Q: A tryptophan sits on a loop of the target, a bacterial putative pre-16S rRNA nuclease, and a 69-residue minibinder lies against it.

The target sequence is: MDEKREENILKKQEELRLFQEALPRKGRLAGLDVGTKTIGLALCDSQWIIASPAETIRRKKFTLDLELLRQFVEKQQVKGLVIGLPLNLDGSDSPRTQSVRAFAKNVAPLSLPVLMWDERWSTKAVTRTLLEADASRARRSEVVDKMAAAYILQGAIDSFAMF

The starting binder is: MARMTKEELLAEFDRRYERARAAKDPMSAEARRDRGFMRFALQGLQDELSPEERARYRGKLDEVNRRVL

How do the two fit together?

A: The binding effects and structures here are all predictions, since none of these binders has been made or assayed. That tryptophan, target W121, meets the binder's second and third helices. The second helix also runs along target D158 to F163, while the binder's N-terminal end rests by target R5 and I9. Each mutant is built on the best design so far, the template, and compared with it.

Q: What does A41F do in the binder's second helix?

A: It is expected to hurt. A41 makes no lasting contact with the target, and the mutant cannot be placed with confidence. The contacts don't explain why, though a large ring may crowd the binder's own fold.

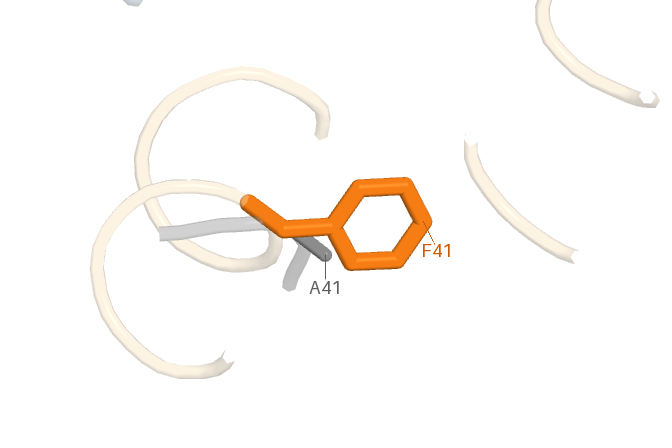
The A41F swap, with no target residue near enough to draw; close-ups show the old side chain in gray, the new in orange and target residues in blue. Only one of the repeated predictions is pictured each time, with dashes for its possible hydrogen bonds; some don't hold up in repeat predictions, and the text doesn't count them.

Q: And M27N, in the loop before that helix?

A: By the model, this mutant is less likely to bind. M27 lies against target I49 and I50, and with asparagine the pose becomes uncertain. A short polar amide is probably a poor partner for two isoleucines.

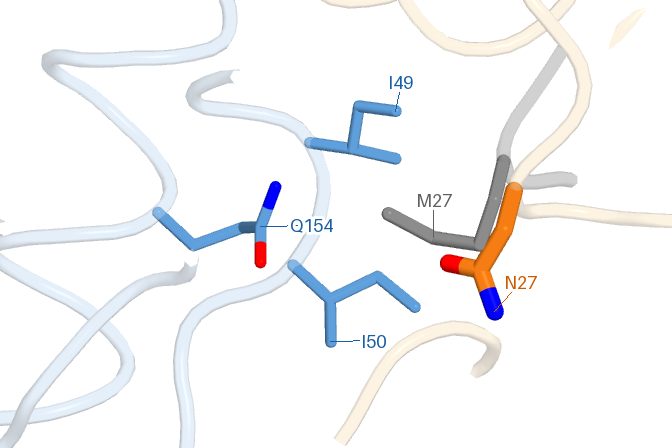
M27N beside target I49, I50 and Q154.

Q: What about L9F in the first helix?

A: That swap is expected to hurt too. Binder L9 rests on target R5, and phenylalanine leaves no reliable pose, perhaps because the ring needs more room.

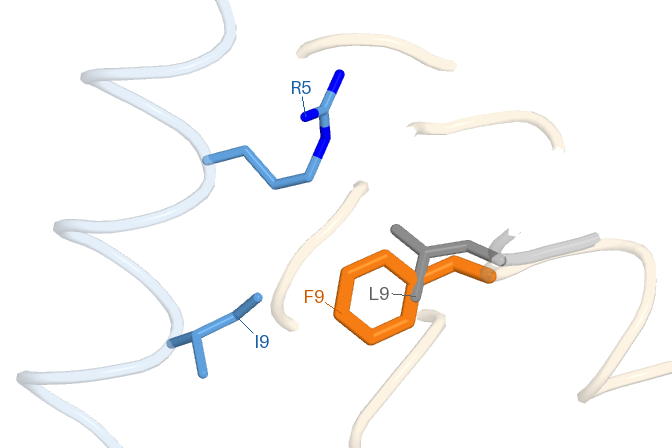
L9F with target R5 and I9.

Q: How does K6Q fare, in the same helix?

A: Binding is less likely, by the model. K6 only grazes target R5, yet the mutant's placement is uncertain. So faint a contact doesn't account for the result.

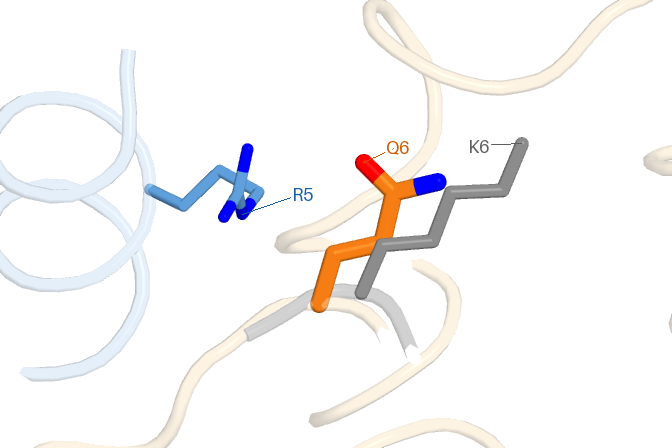
K6Q next to target R5.

Q: What happens with R32F in the second helix?

A: It is expected to hurt a great deal. R32 lies across target I49, D158 and A161, and the mutant has no dependable pose. Arginine's flexible stem and charged tip may suit this partly greasy, partly acidic patch better than a rigid ring does.

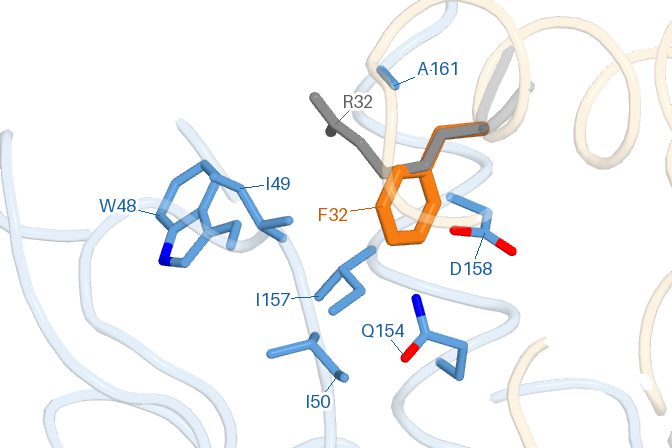
R32F laid onto the template's pose, near target I49, D158 and A161.

Q: And V68G, late in the third helix?

A: The model makes this mutant far less likely to bind. V68 leans on target Q154, and with glycine the complex is poorly defined. Glycine removes that side chain and may also fray the helix.

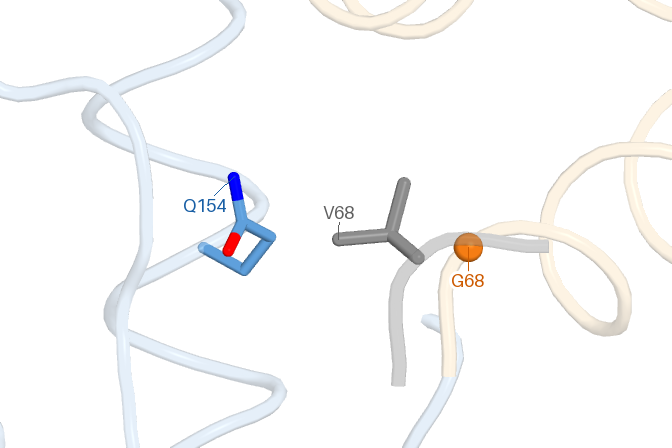
V68G opposite target Q154.

Q: What about V68I?

A: Little change is expected, so the starting design is still the template. Isoleucine meets target Q154 as valine does, suggesting that either branched side chain is enough.

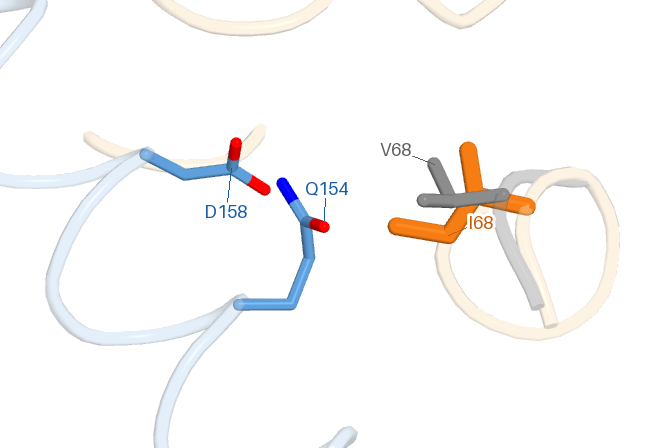
V68I with target Q154 and D158.

Q: What does R58A do, earlier in that helix?

A: It is expected to help greatly, and this mutant becomes the template. R58 hydrogen-bonds to the backbone of target R120 and S122 and presses on W121, whereas alanine only brushes W121 and V126. Elsewhere, binder F37, Q43 and Q46 gain contacts with target M162, K12 and N8, respectively. Binder E48 no longer sits near the like charge of target D2, although binder N65 loses its hydrogen bond to T123. The long arginine may have been keeping the rest of the binder from settling in.

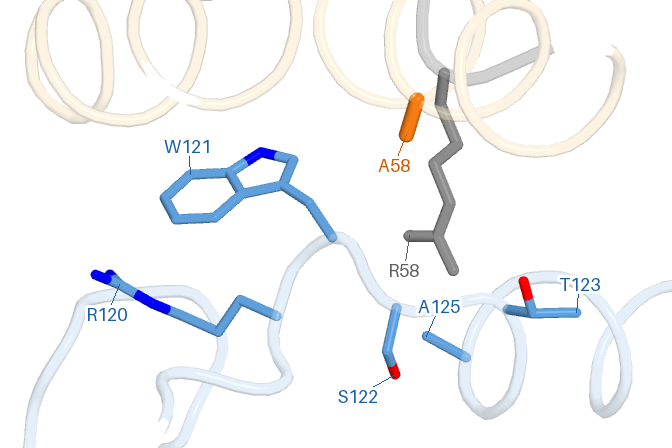
R58A near target R120, W121 and S122.

Q: How about R39Y in the second helix?

A: This mutant is more likely to bind, by the model, so the template now carries R39Y with R58A. R39 rests on target W117. Tyrosine keeps that contact, reaches W121 and hydrogen-bonds to the backbone of D118. Binder Q43 also gains a hydrogen bond to D118, and binder R32 a contact with D158. A ring tipped with a hydroxyl seems well matched to two tryptophans beside an available backbone group.

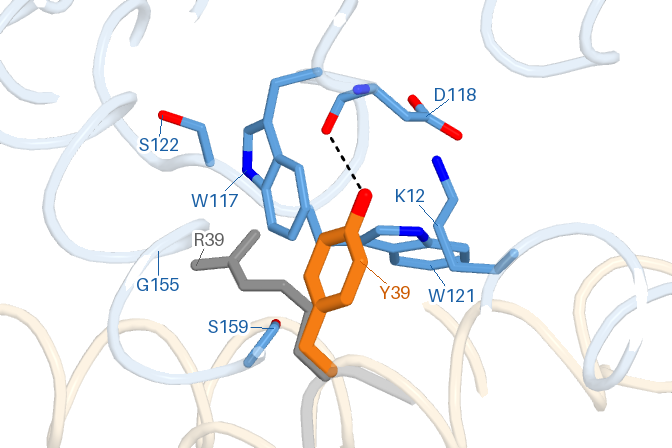
R39Y among target W117, D118 and W121.

Q: And Q46F, in the loop after that helix?

A: It is expected to hurt. Q46 touches target N8 and W121 and hydrogen-bonds to R120. Phenylalanine lies against L89, R120 and W121 but cannot form that bond, and several contacts shift elsewhere. The added greasy surface apparently doesn't repay the loss.

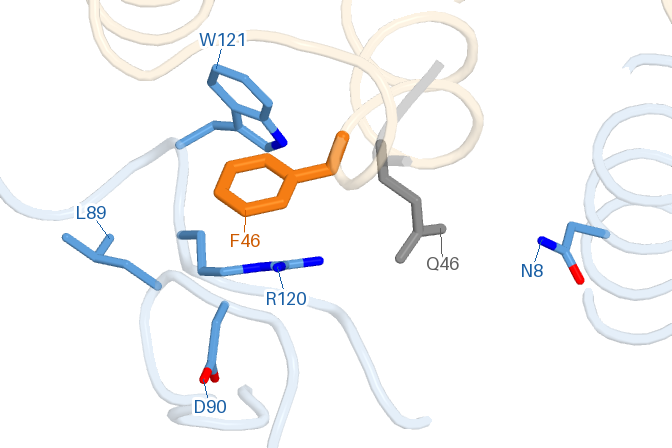
Q46F with target N8, L89, R120 and W121.

Q: What comes of L42G in the second helix?

A: By the model, binding becomes less likely. L42 sits against target W121, which glycine hardly reaches. Binder L49 picks up W121, but binder G44 and Q46 lose hold of target N8. Leucine probably both covers the tryptophan and steadies the helix.

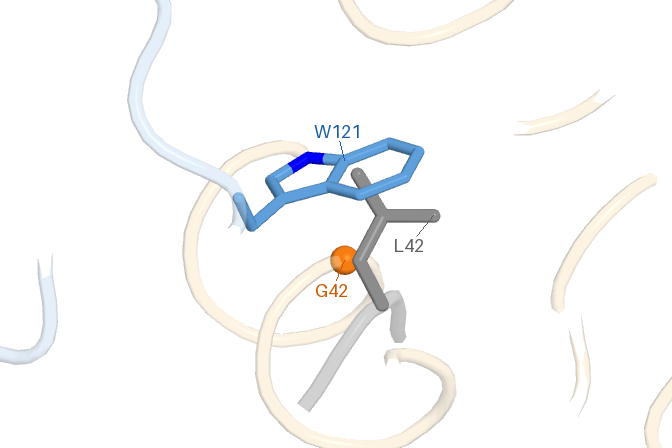
L42G beside target W121.

Q: And G36R, in the same helix?

A: That swap is expected to hurt badly. G36 skims target D158, S159 and M162, while arginine presses on D158 and S159. Binder R32 gains a salt bridge to D158, but binder R35 and R33 lose their packing against D158 and A161, respectively. Glycine's small size likely lets the helix lie close.

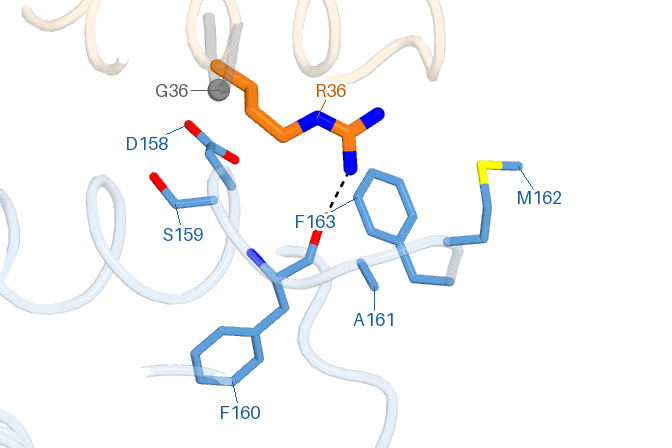
G36R facing target D158, S159 and M162.

Q: What about D47Y, in the loop that follows?

A: The mutant is less likely to bind, by the model. D47 touches target K4 and hydrogen-bonds to N8, while tyrosine only brushes N8 and D90. Binder G44 and Q46 lose N8 as well, so a small polar residue may help keep this loop seated.

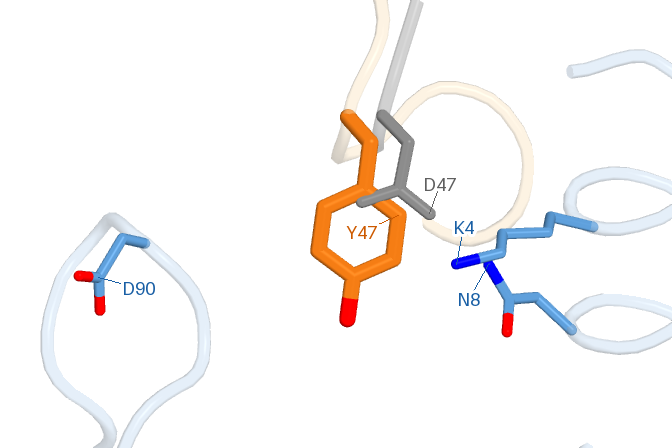
D47Y near target K4, N8 and D90.

Q: How does Q43Y do, back in the second helix?

A: It is expected to make little difference, and the template stays. Q43 contacts target K12 and hydrogen-bonds to D118. Tyrosine keeps K12 and exchanges D118 for N8, seemingly an even trade.

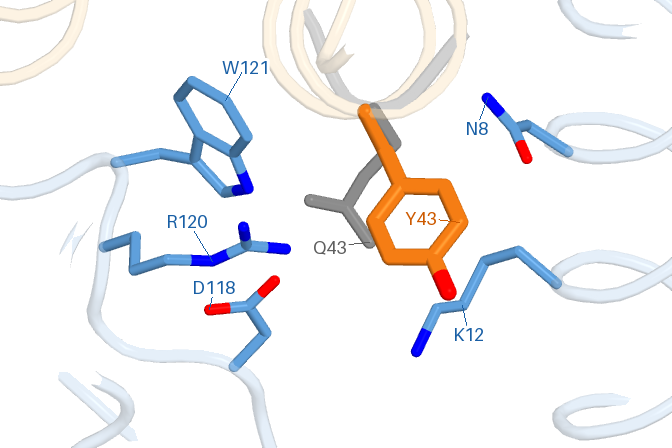
Q43Y with target N8, K12 and D118.

Q: And R35Y, in that helix too?

A: Binding is much less likely, by the model. R35 forms a salt bridge with target D158, and the mutant has no trustworthy pose. The loss of that charge pair is the probable cause.

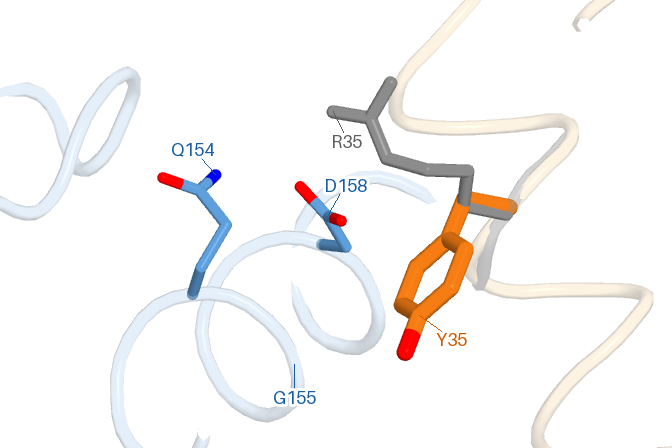
R35Y laid onto the template's pose, by target Q154, G155 and D158.

Q: What does D62L do in the third helix?

A: The model finds it about as likely to bind, so it isn't kept. D62 hydrogen-bonds to target T123. Leucine gives up the bond but rests on both T123 and V126, which may compensate.

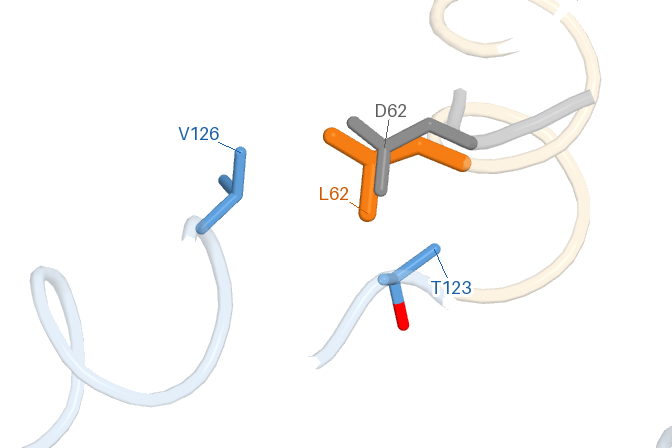
D62L against target T123 and V126.

Q: What about M27L, in the loop before the second helix?

A: It is expected to help, and it joins the template. Leucine meets target I49 and I50 as methionine does, while binder V68 gains a contact with I50 and binder R32 loses one with D158. Taken with M27N, this suggests that the patch prefers a hydrophobic partner, with the less flexible leucine perhaps fitting more snugly.

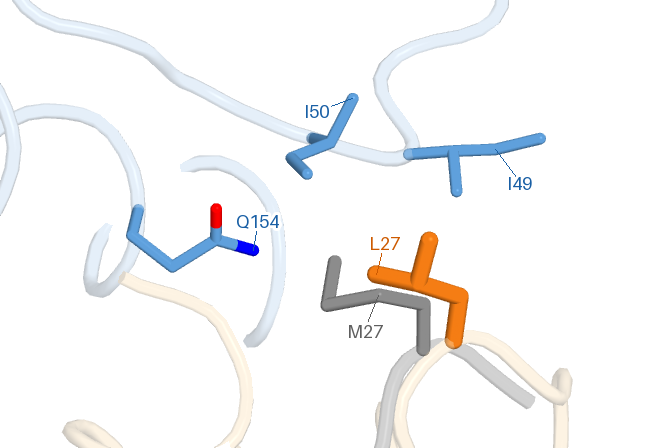
M27L beside target I49, I50 and Q154.

Q: Which design comes out best overall?

A: The one carrying R58A, R39Y and M27L. Its predicted interface is confident, and by the model it is far more likely to bind than the starting design.

Its sequence is: MARMTKEELLAEFDRRYERARAAKDPLSAEARRDRGFMYFALQGLQDELSPEERARYAGKLDEVNRRVL

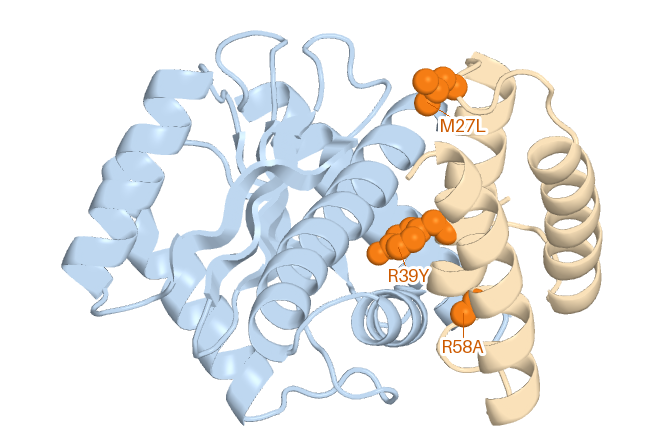
The final complex, with the target pale blue, the binder pale orange and the side chains changed by M27L, R39Y and R58A as orange spheres.

Q: So what does this target want from a binder?

A: Around target W121, the predictions favor tyrosine at binder position 39, which also reaches W117 and the D118 backbone, leucine at 42, and a small alanine over arginine at 58. Along target D158 to F163, they favor arginine at 35 for the salt bridge, arginine at 32 beside I49, and glycine at 36 for close approach. Binder F40 packs broadly there too, though no swap probes it.

Near target I49, I50 and Q154, they favor leucine at 27 and valine or isoleucine at 68. Near target N8 and R120, they favor the hydrogen-bonding side chains of binder Q46 and D47. Positions 43 and 62 appear more tolerant.

The things to avoid, by the model, are aromatic rings at binder positions 9, 32, 35, 41, 46 and 47, glutamine at 6, a polar amide at 27, bulk at 36, and glycine at 42 or 68.